A minibinder against a putative glycolipid-binding protein from Micrococcales

The starting design is a helical minibinder of 87 residues that rests its first helix against the strands and loops of its target, a putative glycolipid-binding domain-containing protein from Micrococcales. All structures and outcomes here are computed, so designs are judged by predicted interface scores and not by measured affinities.

Target sequence: MSATPEIASRSAYTWRGVDDPGRIDHAVVRMGAESMSAHGTSTTSTYATSWDLDVGPGWVTRALRVSAHADGWSRALVLTRETDGTWSARTSVDGHCELVPPGLSDPRDIGGAIDCDLALSPVTDTMPIRRLGLLSGDVPATGLVMAWVEVPSLRVIRSDQSYASSGALVHYRSLTRGVAVDLDVDHHGIVVNYPGMARHVPQTASTSHEERDPRPAG

Starting binder sequence: DEDKRALLTVVNILRFILGEGEHDDLIRAASKAKTAEEALEAFSKALDPDDEDEVFDRAEEAADDEEFREDVRRGRELLREYRRRHR

Modelled complex:
Amino acid sequence: MSATPEIASRSAYTWRGVDDPGRIDHAVVRMGAESMSAHGTSTTSTYATSWDLDVGPGWVTRALRVSAHADGWSRALVLTRETDGTWSARTSVDGHCELVPPGLSDPRDIGGAIDCDLALSPVTDTMPIRRLGLLSGDVPATGLVMAWVEVPSLRVIRSDQSYASSGALVHYRSLTRGVAVDLDVDHHGIVVNYPGMARHVPQTASTSHEERDPRPAG
Amino acid sequence: DEDKRALLTVVNILRFILGEGEHDDLIRAASKAKTAEEALEAFSKALDPDDEDEVFDRAEEAADDEEFREDVRRGRELLREYRRRHR
């Protein structure tokens, strides 16, 4: 473990749901060379989540914390992966709703998983993209087991996925959900276009307090 | 291949900063390119020479470390060289 703090880049992202234009996601991502921390929110007409993600060296998930709030109920999940690869989950539930219980019924169901995958959140695709070197282009398909977190229930189940790249495109498949799409990513490997799910909303200089450019050449 | 890497970096930065409808043809074509020459052909066809400096300036400004900025500078020079070869 390095004793010197790594200088990490910091970026903010906003996505709008493609399947649900009322869903807005926002994340702040602090990217290291082989690690990442992020936090963010997702808001729909029926629920909101907030979450925090800790990804250690080698792009290995250490922890994902998620809370979900809706009319008359809330729930939370703390999902952790120990250095020996053991997954565990702590949950809480308040209020009444018809959703399945949150959490992980049997850690063996996601044996071999290195990554969490927070449903509907593009940020968690980053770990396989970076770990597998997909930004270099022309990377053959690799099958992965994911600890998939359903939203807003916060139930954790196994998801079998495949990642590959050619040119600047990431070829993504979820065998569990029967999805195959090409993901557009940025230079950090953050998904900016996930067909059918989410599209990044670029930030502009007009979001700053000052709106004027400097005077013309002078 | 450093040339290919540089051009992929430019495409990926542009995806981060460009809004819906901005240079869609460039992004679509360049994303599918598997070689540096394919990427340069896509840039040359889809990016008006009059817009070139602005696009690369925006990409360089958006790059958040020196390695990415160097990639953007290399990509710009590669495109200028490509245009000279194919006038």

Along that helix, Leu8 lies on the target's Gly167 and Ala168, while Asn12, Ile13 and Phe16 gather around the target's His187. The binder's Arg15 forms a salt bridge with the target's Asp184. Outside this helix, the binder's Ser31 meets the target at Ala168 and Leu169, and its Asp64 and Phe68 meet it at His188.

The first design carries L18F. The binder's Leu18, in the first helix, only grazes the target's Pro202. This design ranks far lower than the start, and no reliable binding pose is predicted. So small a contact does not explain so large a loss, though the bulkier ring may disturb the binder's own packing.

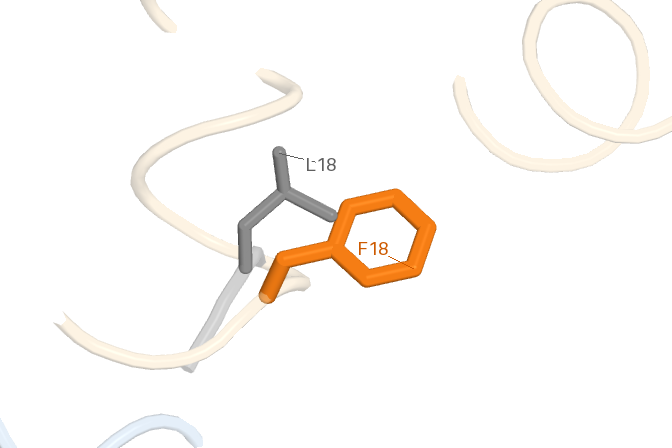
Close-up of L18F laid onto the earlier pose, with the old side chain in gray, the new one in orange and no target residue (blue in these close-ups) near enough to be drawn. Here and below, any dashes link polar atoms that lie close in one sampled model; only those that persist from model to model count as bonds in the text.

The replacement E20Y falls in the loop after the binder's first helix, where Glu20 makes only glancing contact with the target's Arg199. The design is superior by the score and becomes the best design so far, so Tyr20 is carried forward. The tyrosine packs against Arg199, and hydrogen bonds appear from the binder's Phe16 backbone to the target's His200 and from its Asp64 to His187. An aromatic face can lie along an arginine side chain, which probably serves better here than an opposite charge that scarcely reaches it.

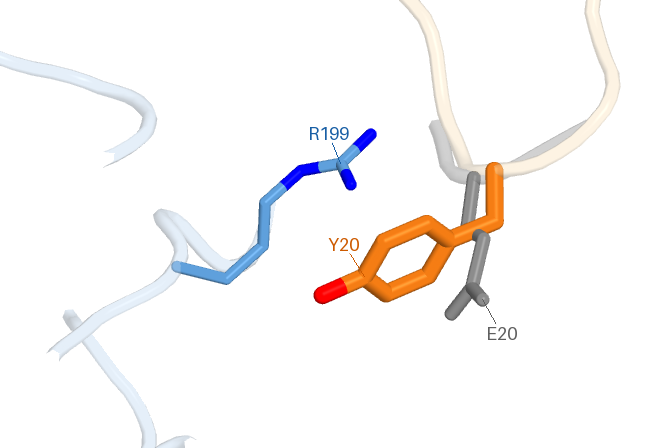
Close-up of E20Y with the target's Arg199.

In another binder loop, D64N alters an aspartate that hydrogen bonds to the target's His187 and His188 and packs against the latter. The design is expected to be a much weaker binder than the best design so far, and its placement on the target becomes uncertain. Asparagine is nearly the same size but trades a charged oxygen for a neutral amide group. The histidines therefore seem to favor a carboxylate, which can accept hydrogen bonds at both oxygens.

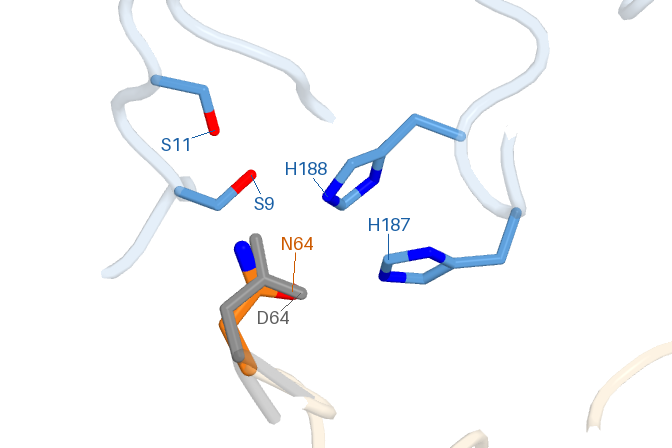
Close-up of D64N with the target's Ser9, Ser11, His187 and His188.

S31A removes a hydroxyl group from the binder's second helix. Ser31 packs against the target's Leu169 and shares a backbone-to-backbone hydrogen bond with Ala168. The design ranks far below the best design so far. Yet alanine keeps both contacts, and others appear: the binder's Lys4 forms a salt bridge with the target's Asp138, and its Tyr20 packs against and hydrogen bonds to Asp184. Only the bond from Asp64 to the target's His187 is lost. These changes do not account for the size of the drop, and they show that added contacts need not mean a better prediction.

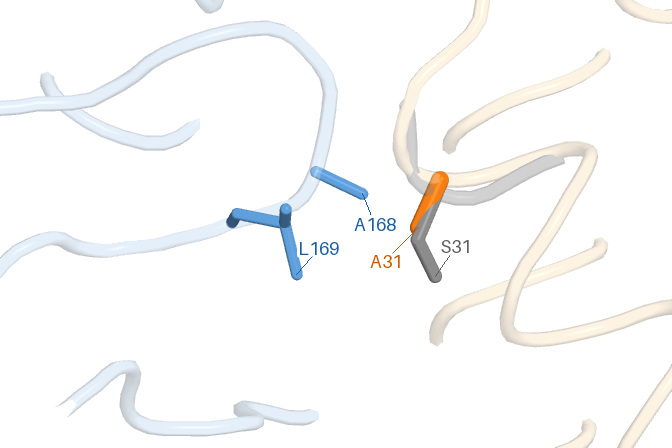
Close-up of S31A with the target's Ala168 and Leu169.

R15L changes a residue in the middle of the binder's first helix. Besides its salt bridge to the target's Asp184, Arg15 hydrogen bonds to the backbone of Ala168 and Val185 and packs against Ala168 and Asp184. The design is far inferior by the score to the best design so far, with no dependable pose. Leucine suits a helix, but its side chain has neither charge nor hydrogen bond donors, so it probably leaves the acid and the backbone oxygens without a partner.

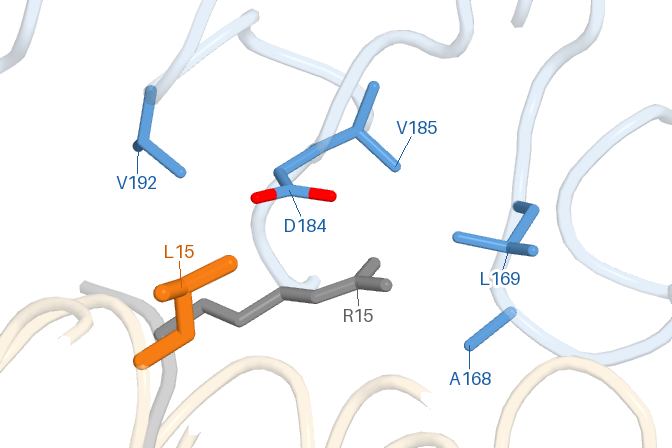
Close-up of R15L laid onto the earlier pose, with the target's Ala168, Leu169, Asp184, Val185 and Val192.

In the binder's fifth helix, F68H replaces the phenylalanine that rests on the target's His187 and His188. This design is expected to bind much more weakly than the best design so far, and the prediction does not settle on a pose. Histidine keeps an aromatic ring, but a smaller and more polar one. The two target histidines may need the broader, nonpolar face of phenylalanine.

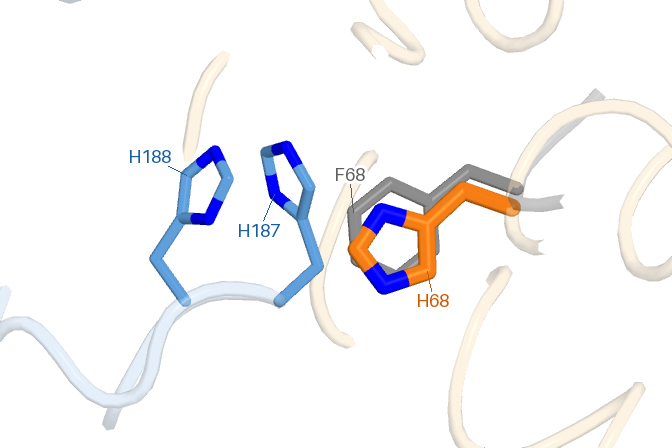
Close-up of F68H with the target's His187 and His188.

R15Y puts tyrosine in place of the binder arginine that pairs with the target's Asp184 and bonds to the nearby backbone. It ranks far lower than the best design so far and cannot be placed with confidence. Tyrosine can donate a hydrogen bond, but one neutral hydroxyl on a rigid ring is probably a poor substitute for several donors on a flexible, charged chain.

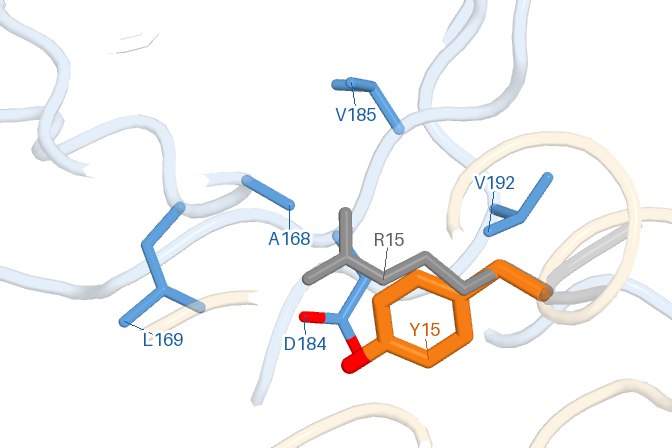
Close-up of R15Y laid onto the earlier pose, with the target's Ala168, Leu169, Asp184, Val185 and Val192.

One residue along the binder's first helix is the site of F16Q. Phe16 packs against the target's Tyr13, Asp186, His187 and His200, and its backbone hydrogen bonds to His200. By the score, the design is far inferior to the best design so far. Glutamine forms hydrogen bonds to Tyr13 and Asp186 and still packs on Asp186, but it loses both histidines, and the binder's Phe68 no longer packs on His188. This ring-lined patch appears to reward broad aromatic packing more than added polar bonds.

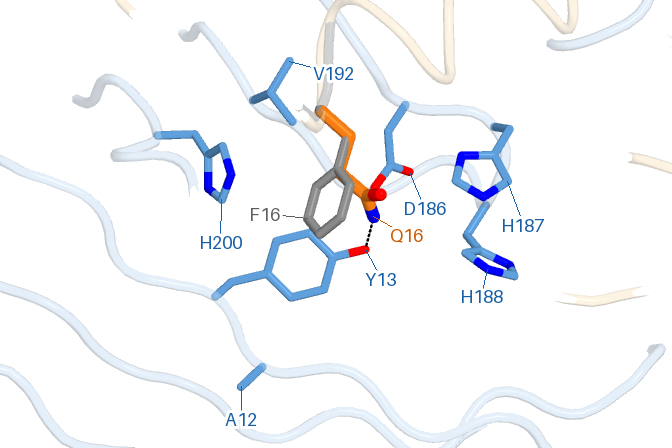
Close-up of F16Q with the target's Ala12, Tyr13, Asp186, His187, His188, Val192 and His200.

With F68I, the binder ring that covers the target's His187 and His188 gives way to a branched aliphatic side chain. A much weaker binder than the best design so far is expected, and no convincing pose emerges. Isoleucine is strongly hydrophobic, so that property alone seems insufficient. The reach and flatness of the ring probably matter as well.

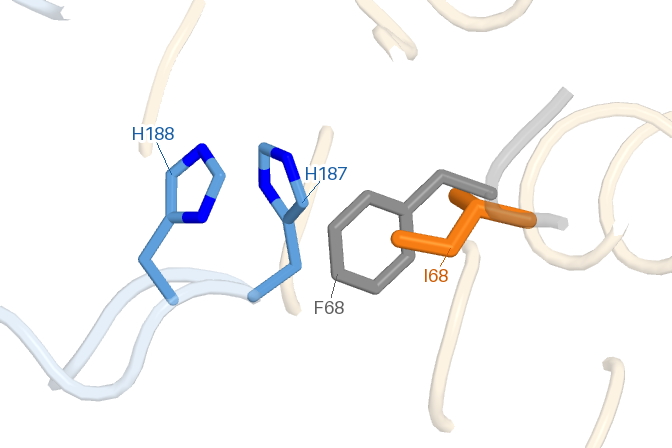
Close-up of F68I with the target's His187 and His188.

F68T places a small hydroxyl-bearing residue at the same binder position, where phenylalanine meets the target's histidine pair. The design ranks far beneath the best design so far, again without a reliable pose. Threonine is probably too short to cover the pair, and like histidine and isoleucine it lacks a broad nonpolar ring.

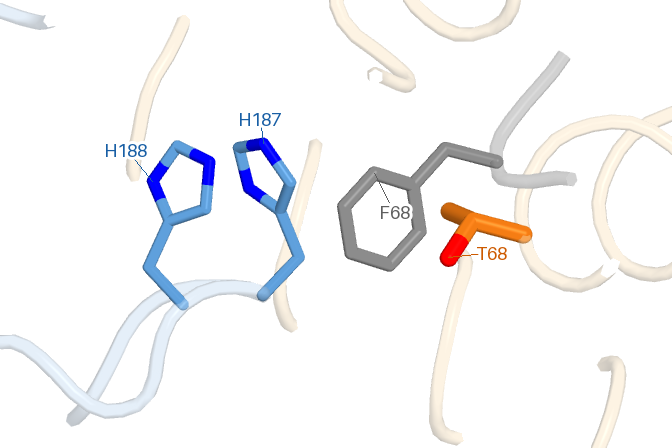
Close-up of F68T with the target's His187 and His188.

R15Q exchanges the binder's arginine, with its salt bridge to the target's Asp184 and its bonds to the Ala168 and Val185 backbone, for a neutral amide. The result is far inferior by the score to the best design so far, and its pose is uncertain. Glutamine is flexible and can donate hydrogen bonds, which suggests that the missing ingredient is arginine's charge, its length or both.

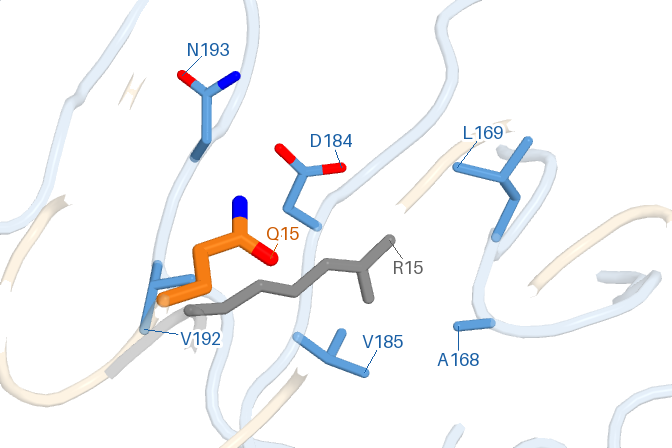
Close-up of R15Q laid onto the earlier pose, with the target's Ala168, Leu169, Asp184, Val185, Val192 and Asn193.

R15F sets a nonpolar ring where the binder's arginine contacts the target's Ala168, Asp184 and Val185. This design is expected to be a far weaker binder than the best design so far, and no trustworthy pose is found. Bulk apparently cannot stand in for the ionic contact. Leucine, tyrosine, glutamine and phenylalanine differ widely, but none can form the salt bridge.

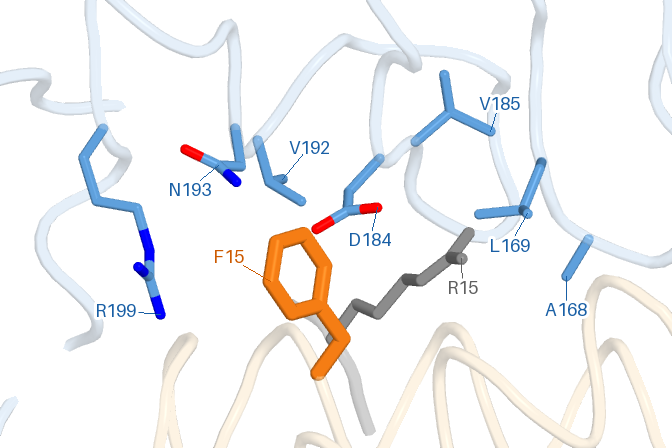
Close-up of R15F laid onto the earlier pose, with the target's Ala168, Leu169, Asp184, Val185, Val192, Asn193 and Arg199.

D64R reverses the charge of the binder's loop aspartate, which hydrogen bonds to the target's His187 and His188. The design ranks far lower than the best design so far and has no well-defined position on the target. Arginine is much longer, and it donates hydrogen bonds where aspartate accepts them. Together with the asparagine result, this points to a need for a negatively charged acceptor.

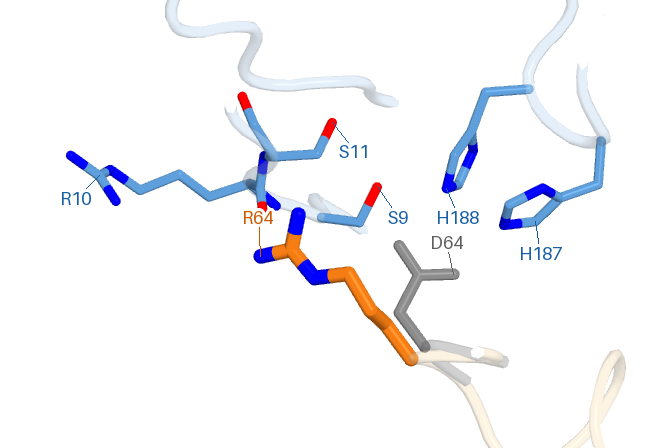
Close-up of D64R laid onto the earlier pose, with the target's Ser9, Arg10, Ser11, His187 and His188.

Y20W enlarges the binder's loop aromatic, which packs against the target's Arg199. The design is inferior by the score to the best design so far, so tyrosine stays. Tryptophan still lies against Arg199, but the hydrogen bond from the binder's Asp64 to the target's His187 disappears. The larger ring gains no new partner and may shift the binder a little, although the contacts do not establish the cause.

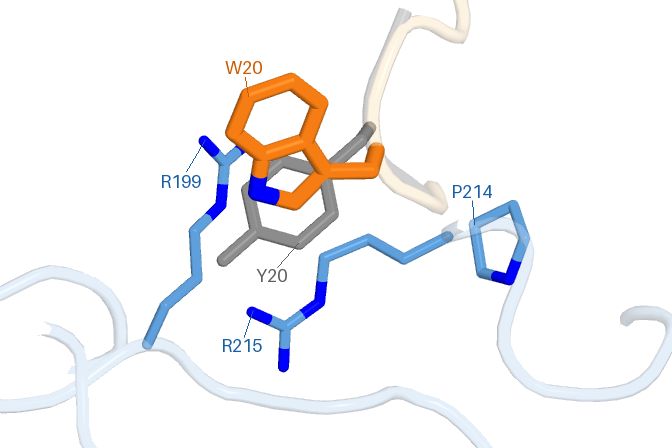
Close-up of Y20W with the target's Arg199, Pro214 and Arg215.

N12R lengthens a side chain on the binder's first helix, where Asn12 packs against the target's Asp186 and His187 without hydrogen bonding to them. The design is expected to be a much stronger binder than the best design so far, and the replacement is kept. Arg12 retains both contacts, adds packing on the target's Leu135, Ala168 and Val185, and hydrogen bonds to the backbone of Leu135 and Gly167. The binder's Tyr20 gains a hydrogen bond to Asp184 and packs on Asn193. Arg15 gives up its contacts with Ala168 and its packing on Asp184, but keeps the salt bridge. The gain probably comes from arginine reaching backbone oxygens that asparagine is too short to meet.

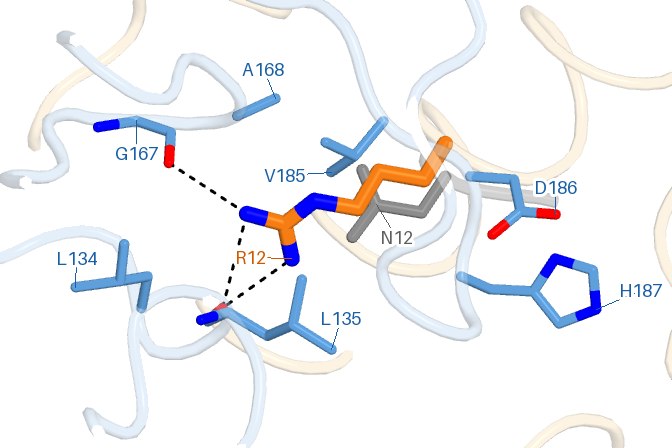
Close-up of N12R with the target's Leu134, Leu135, Gly167, Ala168, Val185, Asp186 and His187.

The best design overall combines E20Y and N12R. It ranks far higher than the start, and its interface is predicted with confidence.

Final binder sequence: DEDKRALLTVVRILRFILGYGEHDDLIRAASKAKTAEEALEAFSKALDPDDEDEVFDRAEEAADDEEFREDVRRGRELLREYRRRHR

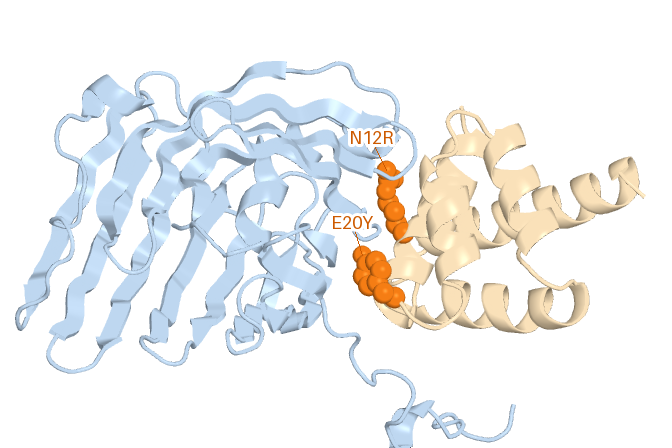
The whole final complex, with the target in pale blue, the binder in pale orange and the side chains that differ from the start as orange spheres.

Against this target, the predictions favor two arginines on the binder's first helix: Arg12 to reach the backbone of the target's Leu135 and Gly167, and Arg15 to pair with Asp184. They favor phenylalanine at binder position 16, against the target's Tyr13, Asp186 and His200, and at position 68, against His187 and His188, with Asp64 hydrogen bonding to the same two histidines. At position 20, tyrosine is preferred to glutamate or tryptophan beside the target's Arg199. Leu18 and Ser31 are best retained, though their contacts do not show why. The predictions disfavor neutral residues at position 15, removal or reversal of the charge at 64, and smaller or more polar substitutes for either phenylalanine.